Substitutions in a minibinder against LptC

The binder covers an exposed strand edge near the C-terminus of its target, together with the hydrophobic side chains and polar loops beside it. The target is bacterial LptC, the periplasmic protein of the LPS export ABC transporter.

Target sequence: MTTIISIVTAISMKGSKQALPKPVLQQLPQNIDVAMHKARFTEMSDGTTVWELVAERADYDKNGEVAFLSGIRMEFAKTRSVGAIVVTAAQGEYSSKSRNVRLRGKVHVTTESGASVETESVDYLAATSQFRTAEPVLFRHQRLALAAKGMEFDVMDQKARFHRSVDATVAGL

Starting binder sequence: MKIIIKLNNFKELKLKADEAEIYFGYDDEKDEEFIILYLFNKDSKDKDERKYDYKIIIYKDHLDLYIYVKNGKLEL

The binder has 76 residues, so every higher residue number below belongs to LptC. Its second strand and the preceding loop pair with the target backbone from Ala160 to Gly172, while its third and fourth strands lie against target His141 to Leu144. All structures and binding outcomes here are computed predictions, and none comes from an assay. Each candidate is made from the running best, initially the starting design, and compared with it.

1. Are methionine in place of Ala20 and phenylalanine in place of Glu21 favourable or unfavourable for binding? Strongly unfavourable, by prediction. Met20 keeps the backbone bond to target Phe162 but trades packing there for Leu146. Phe21 lies against Lys159 and Arg161. Losing an acid beside these basic residues may be costly, though neither substitution is tested alone.

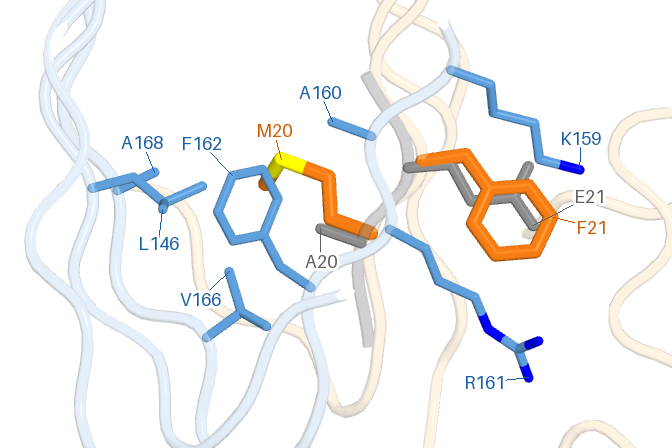
Methionine in place of Ala20 and phenylalanine in place of Glu21 near target Leu146, Arg161 and Phe162, with old side chains gray, new ones orange and target residues blue. Only one of the repeated predictions is pictured each time, with dashes for its possible hydrogen bonds; the text goes by what most predictions agree on, which may be fewer bonds.

2. What do tyrosine in place of Leu37 and arginine in place of Tyr59 mean for target engagement? Weaker engagement is predicted. Tyr37 still meets target Leu144, and Arg59 keeps the backbone bond to Arg143, but binder Ile35 loses Gln142 and Leu144. The larger ring may disturb its neighbour's packing.

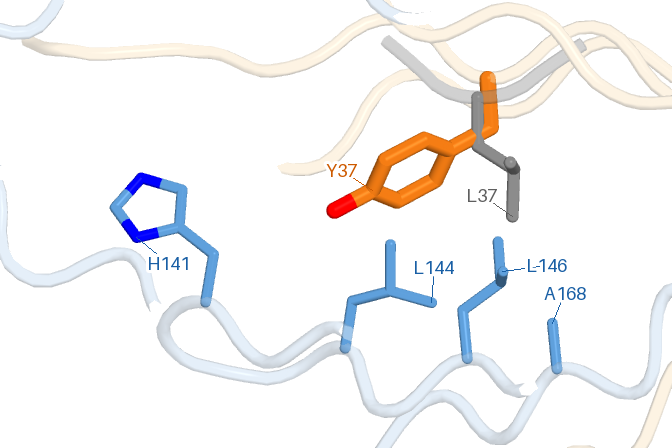
Tyrosine in place of Leu37, near target His141, Leu144 and Leu146.

3. Do valine in place of Leu37 and tryptophan in place of Ile58 help, hurt or make no difference? They make no clear predicted difference. Val37 hardly reaches target Leu144. Trp58 keeps Leu144 and exchanges contact with Arg143 and Val170 for a hydrogen bond to Gln142, so gains may offset losses.

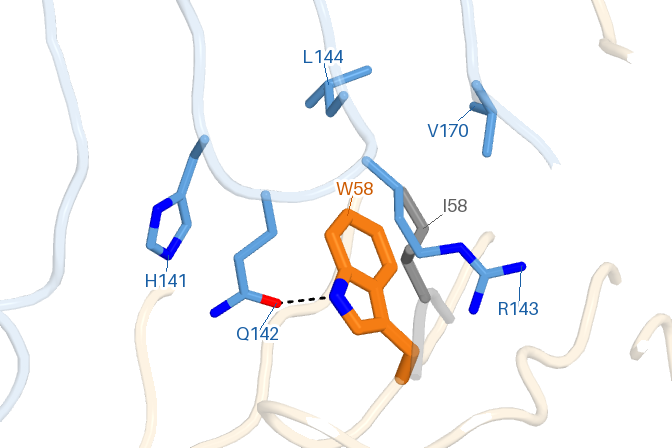
Tryptophan in place of Ile58, near target Gln142, Arg143 and Leu144.

4. Which word fits tyrosine in place of Ile22 with asparagine in place of Asp61: beneficial, detrimental or neutral? Beneficial, as modelled, and this candidate becomes the running best. Tyr22 retains target Phe139 and the backbone bond to Ala160, packs against Ala160 instead of Phe162, and adds a hydrogen bond to His141. A ring with a polar tip plausibly suits this hydrophobic patch bordered by histidine. Position 61 goes from grazing the target to having no lasting contact.

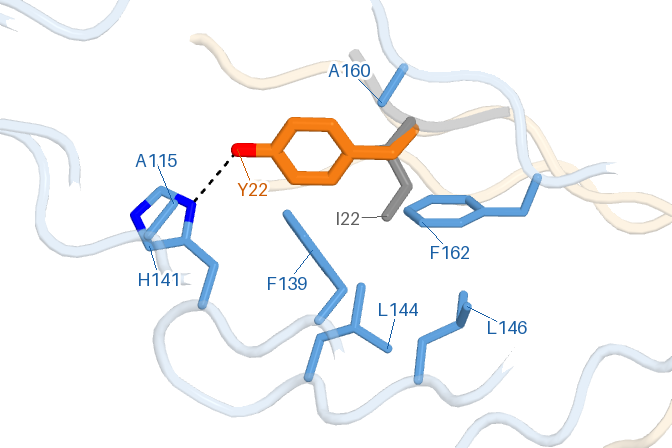
Tyrosine in place of Ile22, near target Phe139, His141 and Ala160.

5. Do leucine in place of Glu21 and aspartate in place of Glu33 damage binding? They don't; predicted binding is stable. Leu21 rests against target Arg161 as glutamate does, and the shorter Asp33 still hydrogen-bonds to Gln142.

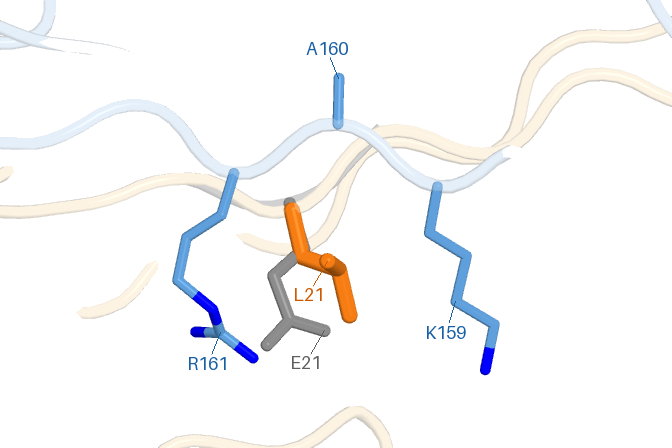
Leucine in place of Glu21, near target Lys159 and Arg161.

6. Is isoleucine in place of Glu21, with aspartate in place of Glu33, favourable or unfavourable? Neither; the prediction looks neutral. The contacts with target Arg161 and Gln142 again survive, suggesting that position 21 does not require a charge.

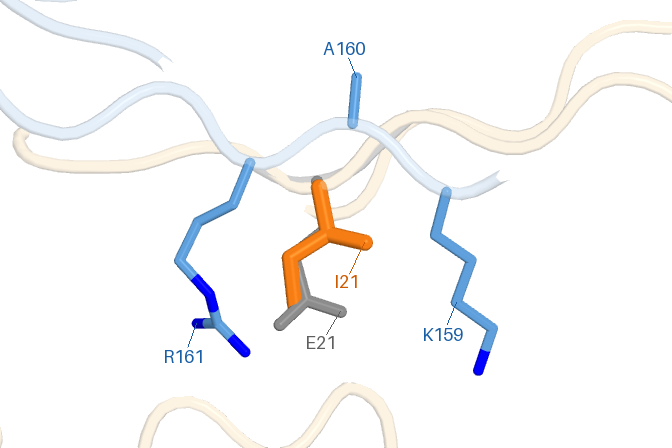
Isoleucine in place of Glu21, near target Lys159 and Arg161.

7. How do tryptophan in place of Glu19 and tyrosine in place of His62 affect engagement? Little change is expected. Trp19 keeps target His163 and replaces a salt bridge to Arg161 with packing, perhaps an even trade. Tyr62 preserves the backbone hydrogen bond to Arg143.

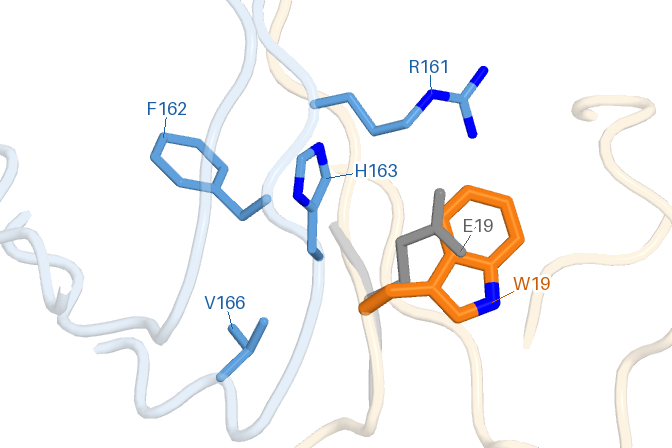
Tryptophan in place of Glu19, near target Arg161 and His163.

8. How do methionine in place of Glu12 and valine in place of Leu13 rate: helpful, harmful or neutral? Neutral, by prediction. Position 12 still touches target Thr169, and position 13 still pairs with Val170 through backbone atoms that either residue supplies.

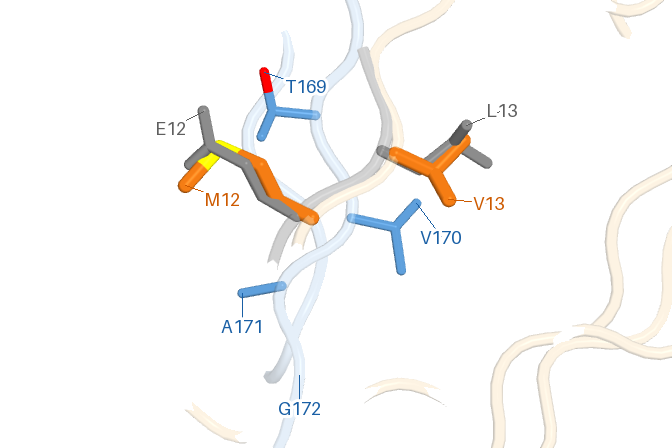
Methionine in place of Glu12 and valine in place of Leu13, near target Thr169 and Val170.

9. Are aspartate in place of Glu12 and phenylalanine in place of Leu15 beneficial, detrimental or neutral? The computed effect is neutral. Asp12 adds a hydrogen bond to the backbone of target Gly172, and Phe15 adds packing against Val170. Binder Lys11 loses its own bond to Gly172, which may cancel the gains.

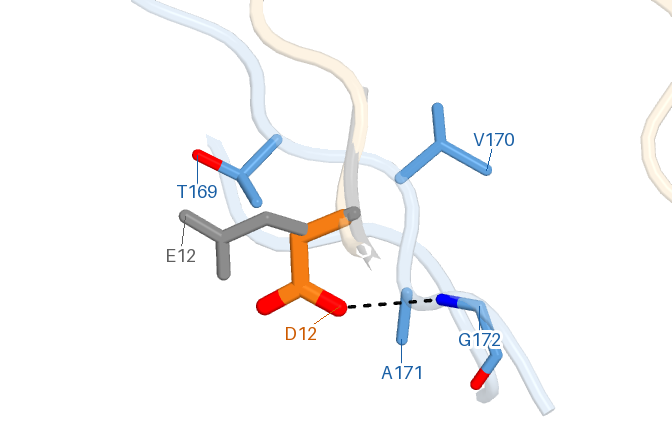
Aspartate in place of Glu12, near target Thr169 and Gly172.

10. Do alanine in place of Leu15 and asparagine in place of Ile58 damage binding? They do; predicted binding suffers. Ala15 keeps the backbone pairing with target Ala168, while Asn58 swaps packing against Arg143 and Val170 for a hydrogen bond to Arg143. Both substitutions remove hydrophobic bulk, which the new bond may not repay.

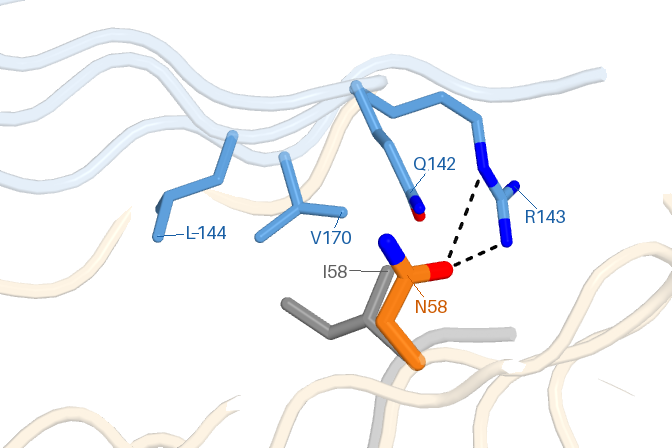
Asparagine in place of Ile58, near target Arg143, Leu144 and Val170.

11. Are phenylalanine in place of Ala20 and aspartate in place of Tyr22 favourable or unfavourable? Strongly unfavourable in the prediction. The binder cannot be placed reliably, so its new contacts are unknown. One plausible cause is replacing the ring beside target Phe139 with a short, charged side chain that is costly to bury.

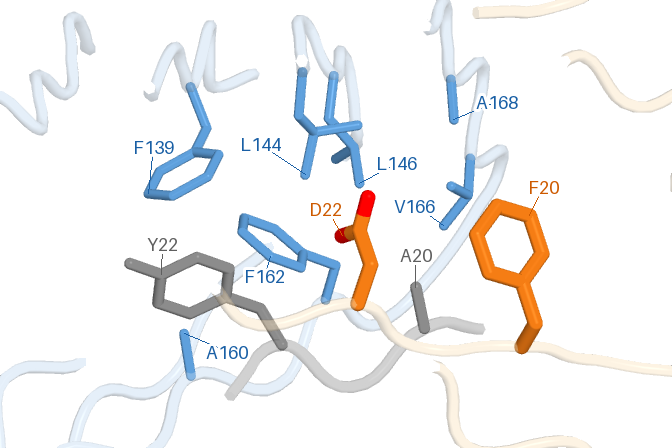
Phenylalanine in place of Ala20 and aspartate in place of Tyr22, laid onto the earlier design's pose near target Phe139 and Phe162.

12. What happens to engagement with glycine in place of Phe10 and histidine in place of Lys60? It is predicted to weaken. His60 still touches target Gln142, but Gly10 loses the ring's contacts with Ala171 and Gly172. The binder shifts, and its backbone bonds to Val170 and Gly172 disappear, suggesting that Phe10 helps hold this end of the strand.

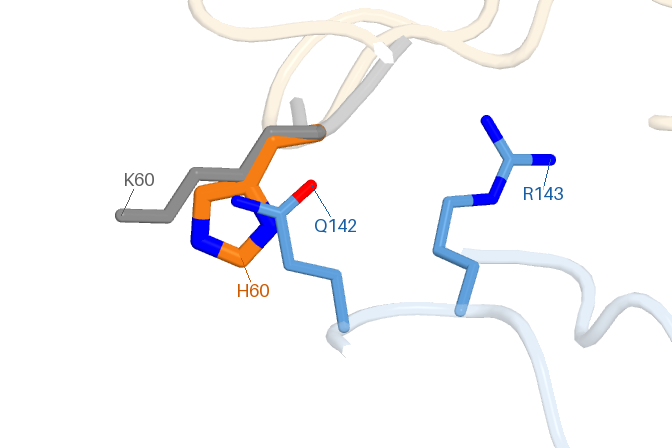
Histidine in place of Lys60, near target Gln142 and Arg143.

13. Do tyrosine in place of Ala20 and valine in place of His62 help, hurt or make no difference? Modelled binding is about the same. Tyr20 keeps target Phe162 and reaches Leu146 and Ala168 instead of Val166, while Val62 retains the backbone bond to Arg143. Size alone at position 20 therefore seems unlikely to explain the earlier losses.

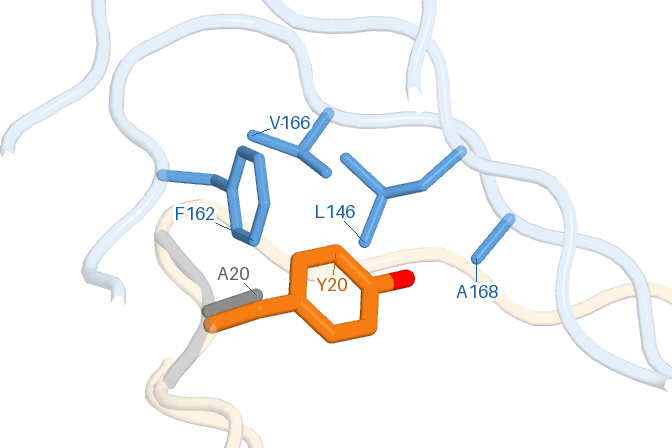
Tyrosine in place of Ala20, near target Leu146, Phe162 and Ala168.

14. Which describes aspartate in place of Tyr23 with proline in place of Leu63: beneficial, detrimental or neutral? Beneficial, by prediction, and both substitutions join the running best. Asp23 keeps the packing against target Lys159 and adds a salt bridge to it. Pro63 only brushes Arg143 and Leu173, whereas leucine rests against Leu173. The charge pair is the likelier explanation, though it is not isolated.

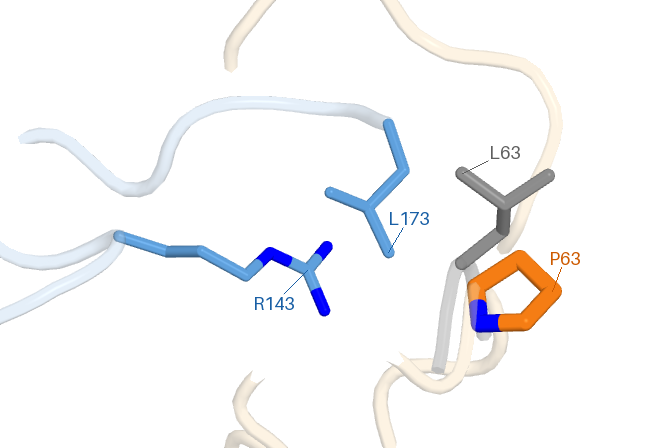
Proline in place of Leu63, near target Arg143 and Leu173.

15. Does isoleucine in place of both Leu13 and Lys45 damage binding? It doesn't; computed binding holds steady. Ile13 maintains the backbone pairing with target Val170, and position 45 has no persistent target contact in either form.

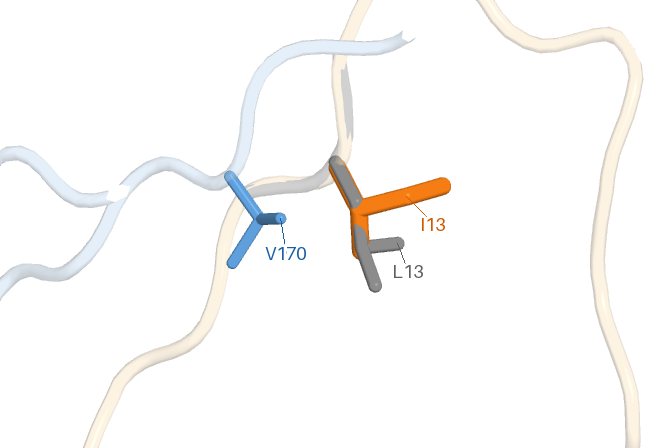
Isoleucine in place of Leu13, near target Val170.

16. Are isoleucine in place of Tyr22 and tyrosine in place of Glu33 favourable or unfavourable? Unfavourable, as modelled. Ile22 regains target Phe162 but cannot hydrogen-bond to His141, and Tyr33 gives up the bond to Gln142 to lie against Ser113. This fits a role for those polar contacts without separating their contributions.

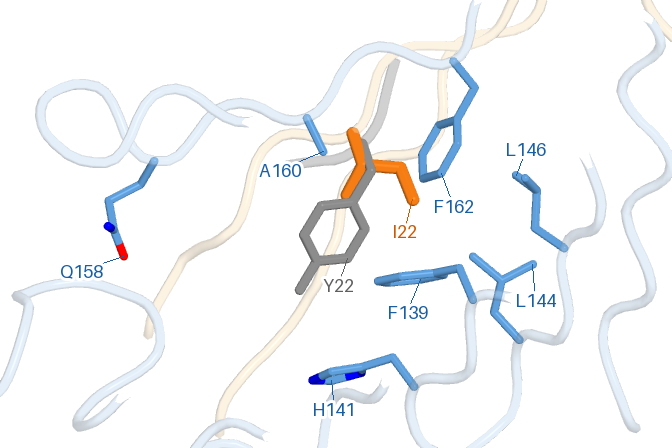
Isoleucine in place of Tyr22, near target Phe139, His141 and Phe162.

17. What do leucine in place of Phe10 and aspartate in place of Ala20 do to engagement? Weaker engagement is expected. Leu10 fails to hold target Ala171 and Gly172. Asp20 keeps alanine's contacts but brings a charge against hydrophobic Phe162 and Val166. Either change could account for the loss.

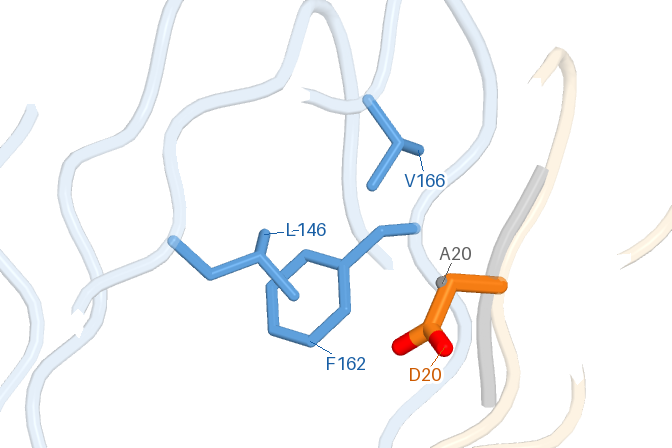
Aspartate in place of Ala20, near target Leu146, Phe162 and Val166.

The best design overall is candidate 14, which has a confidently modelled interface and is predicted to bind better than the start. It carries tyrosine in place of Ile22, aspartate in place of Tyr23, asparagine in place of Asp61 and proline in place of Leu63.

Final binder sequence: MKIIIKLNNFKELKLKADEAEYDFGYDDEKDEEFIILYLFNKDSKDKDERKYDYKIIIYKNHPDLYIYVKNGKLEL

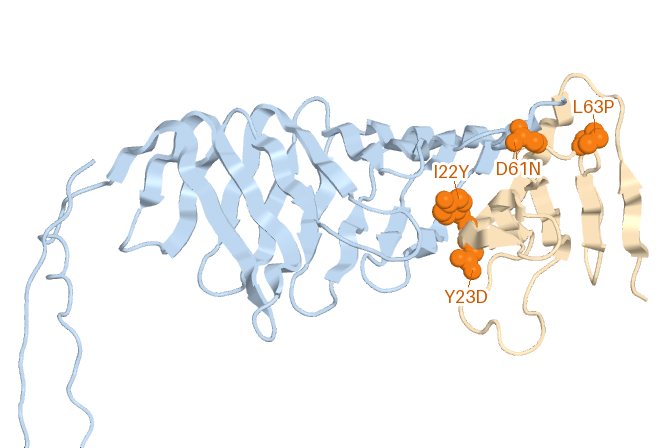
The whole final complex, with the target pale blue, the binder pale orange and the side chains that differ from the start as orange spheres.

The predictions favour a binder that pairs its backbone along LptC from Ala160 to Gly172. On that strand they favour tyrosine at position 22, packing against target Phe139 and bonding to His141, and an acid at 23 facing Lys159. Around it they favour keeping phenylalanine at 10, an acid at 33 for Gln142, and hydrophobic side chains at 35, 37 and 58 over Leu144. Alanine suffices at 20, where tyrosine is also tolerated, and positions 12, 13, 19 and 62 accept the alternatives tried.

Because the substitutions come in pairs, individual preferences remain inferences. The predictions argue against a charge at 20 or 22, a smaller residue at 10, and stripping hydrophobic bulk from 15 and 58 together. They also disfavour methionine at 20 with phenylalanine at 21, and tyrosine at 37 with arginine at 59.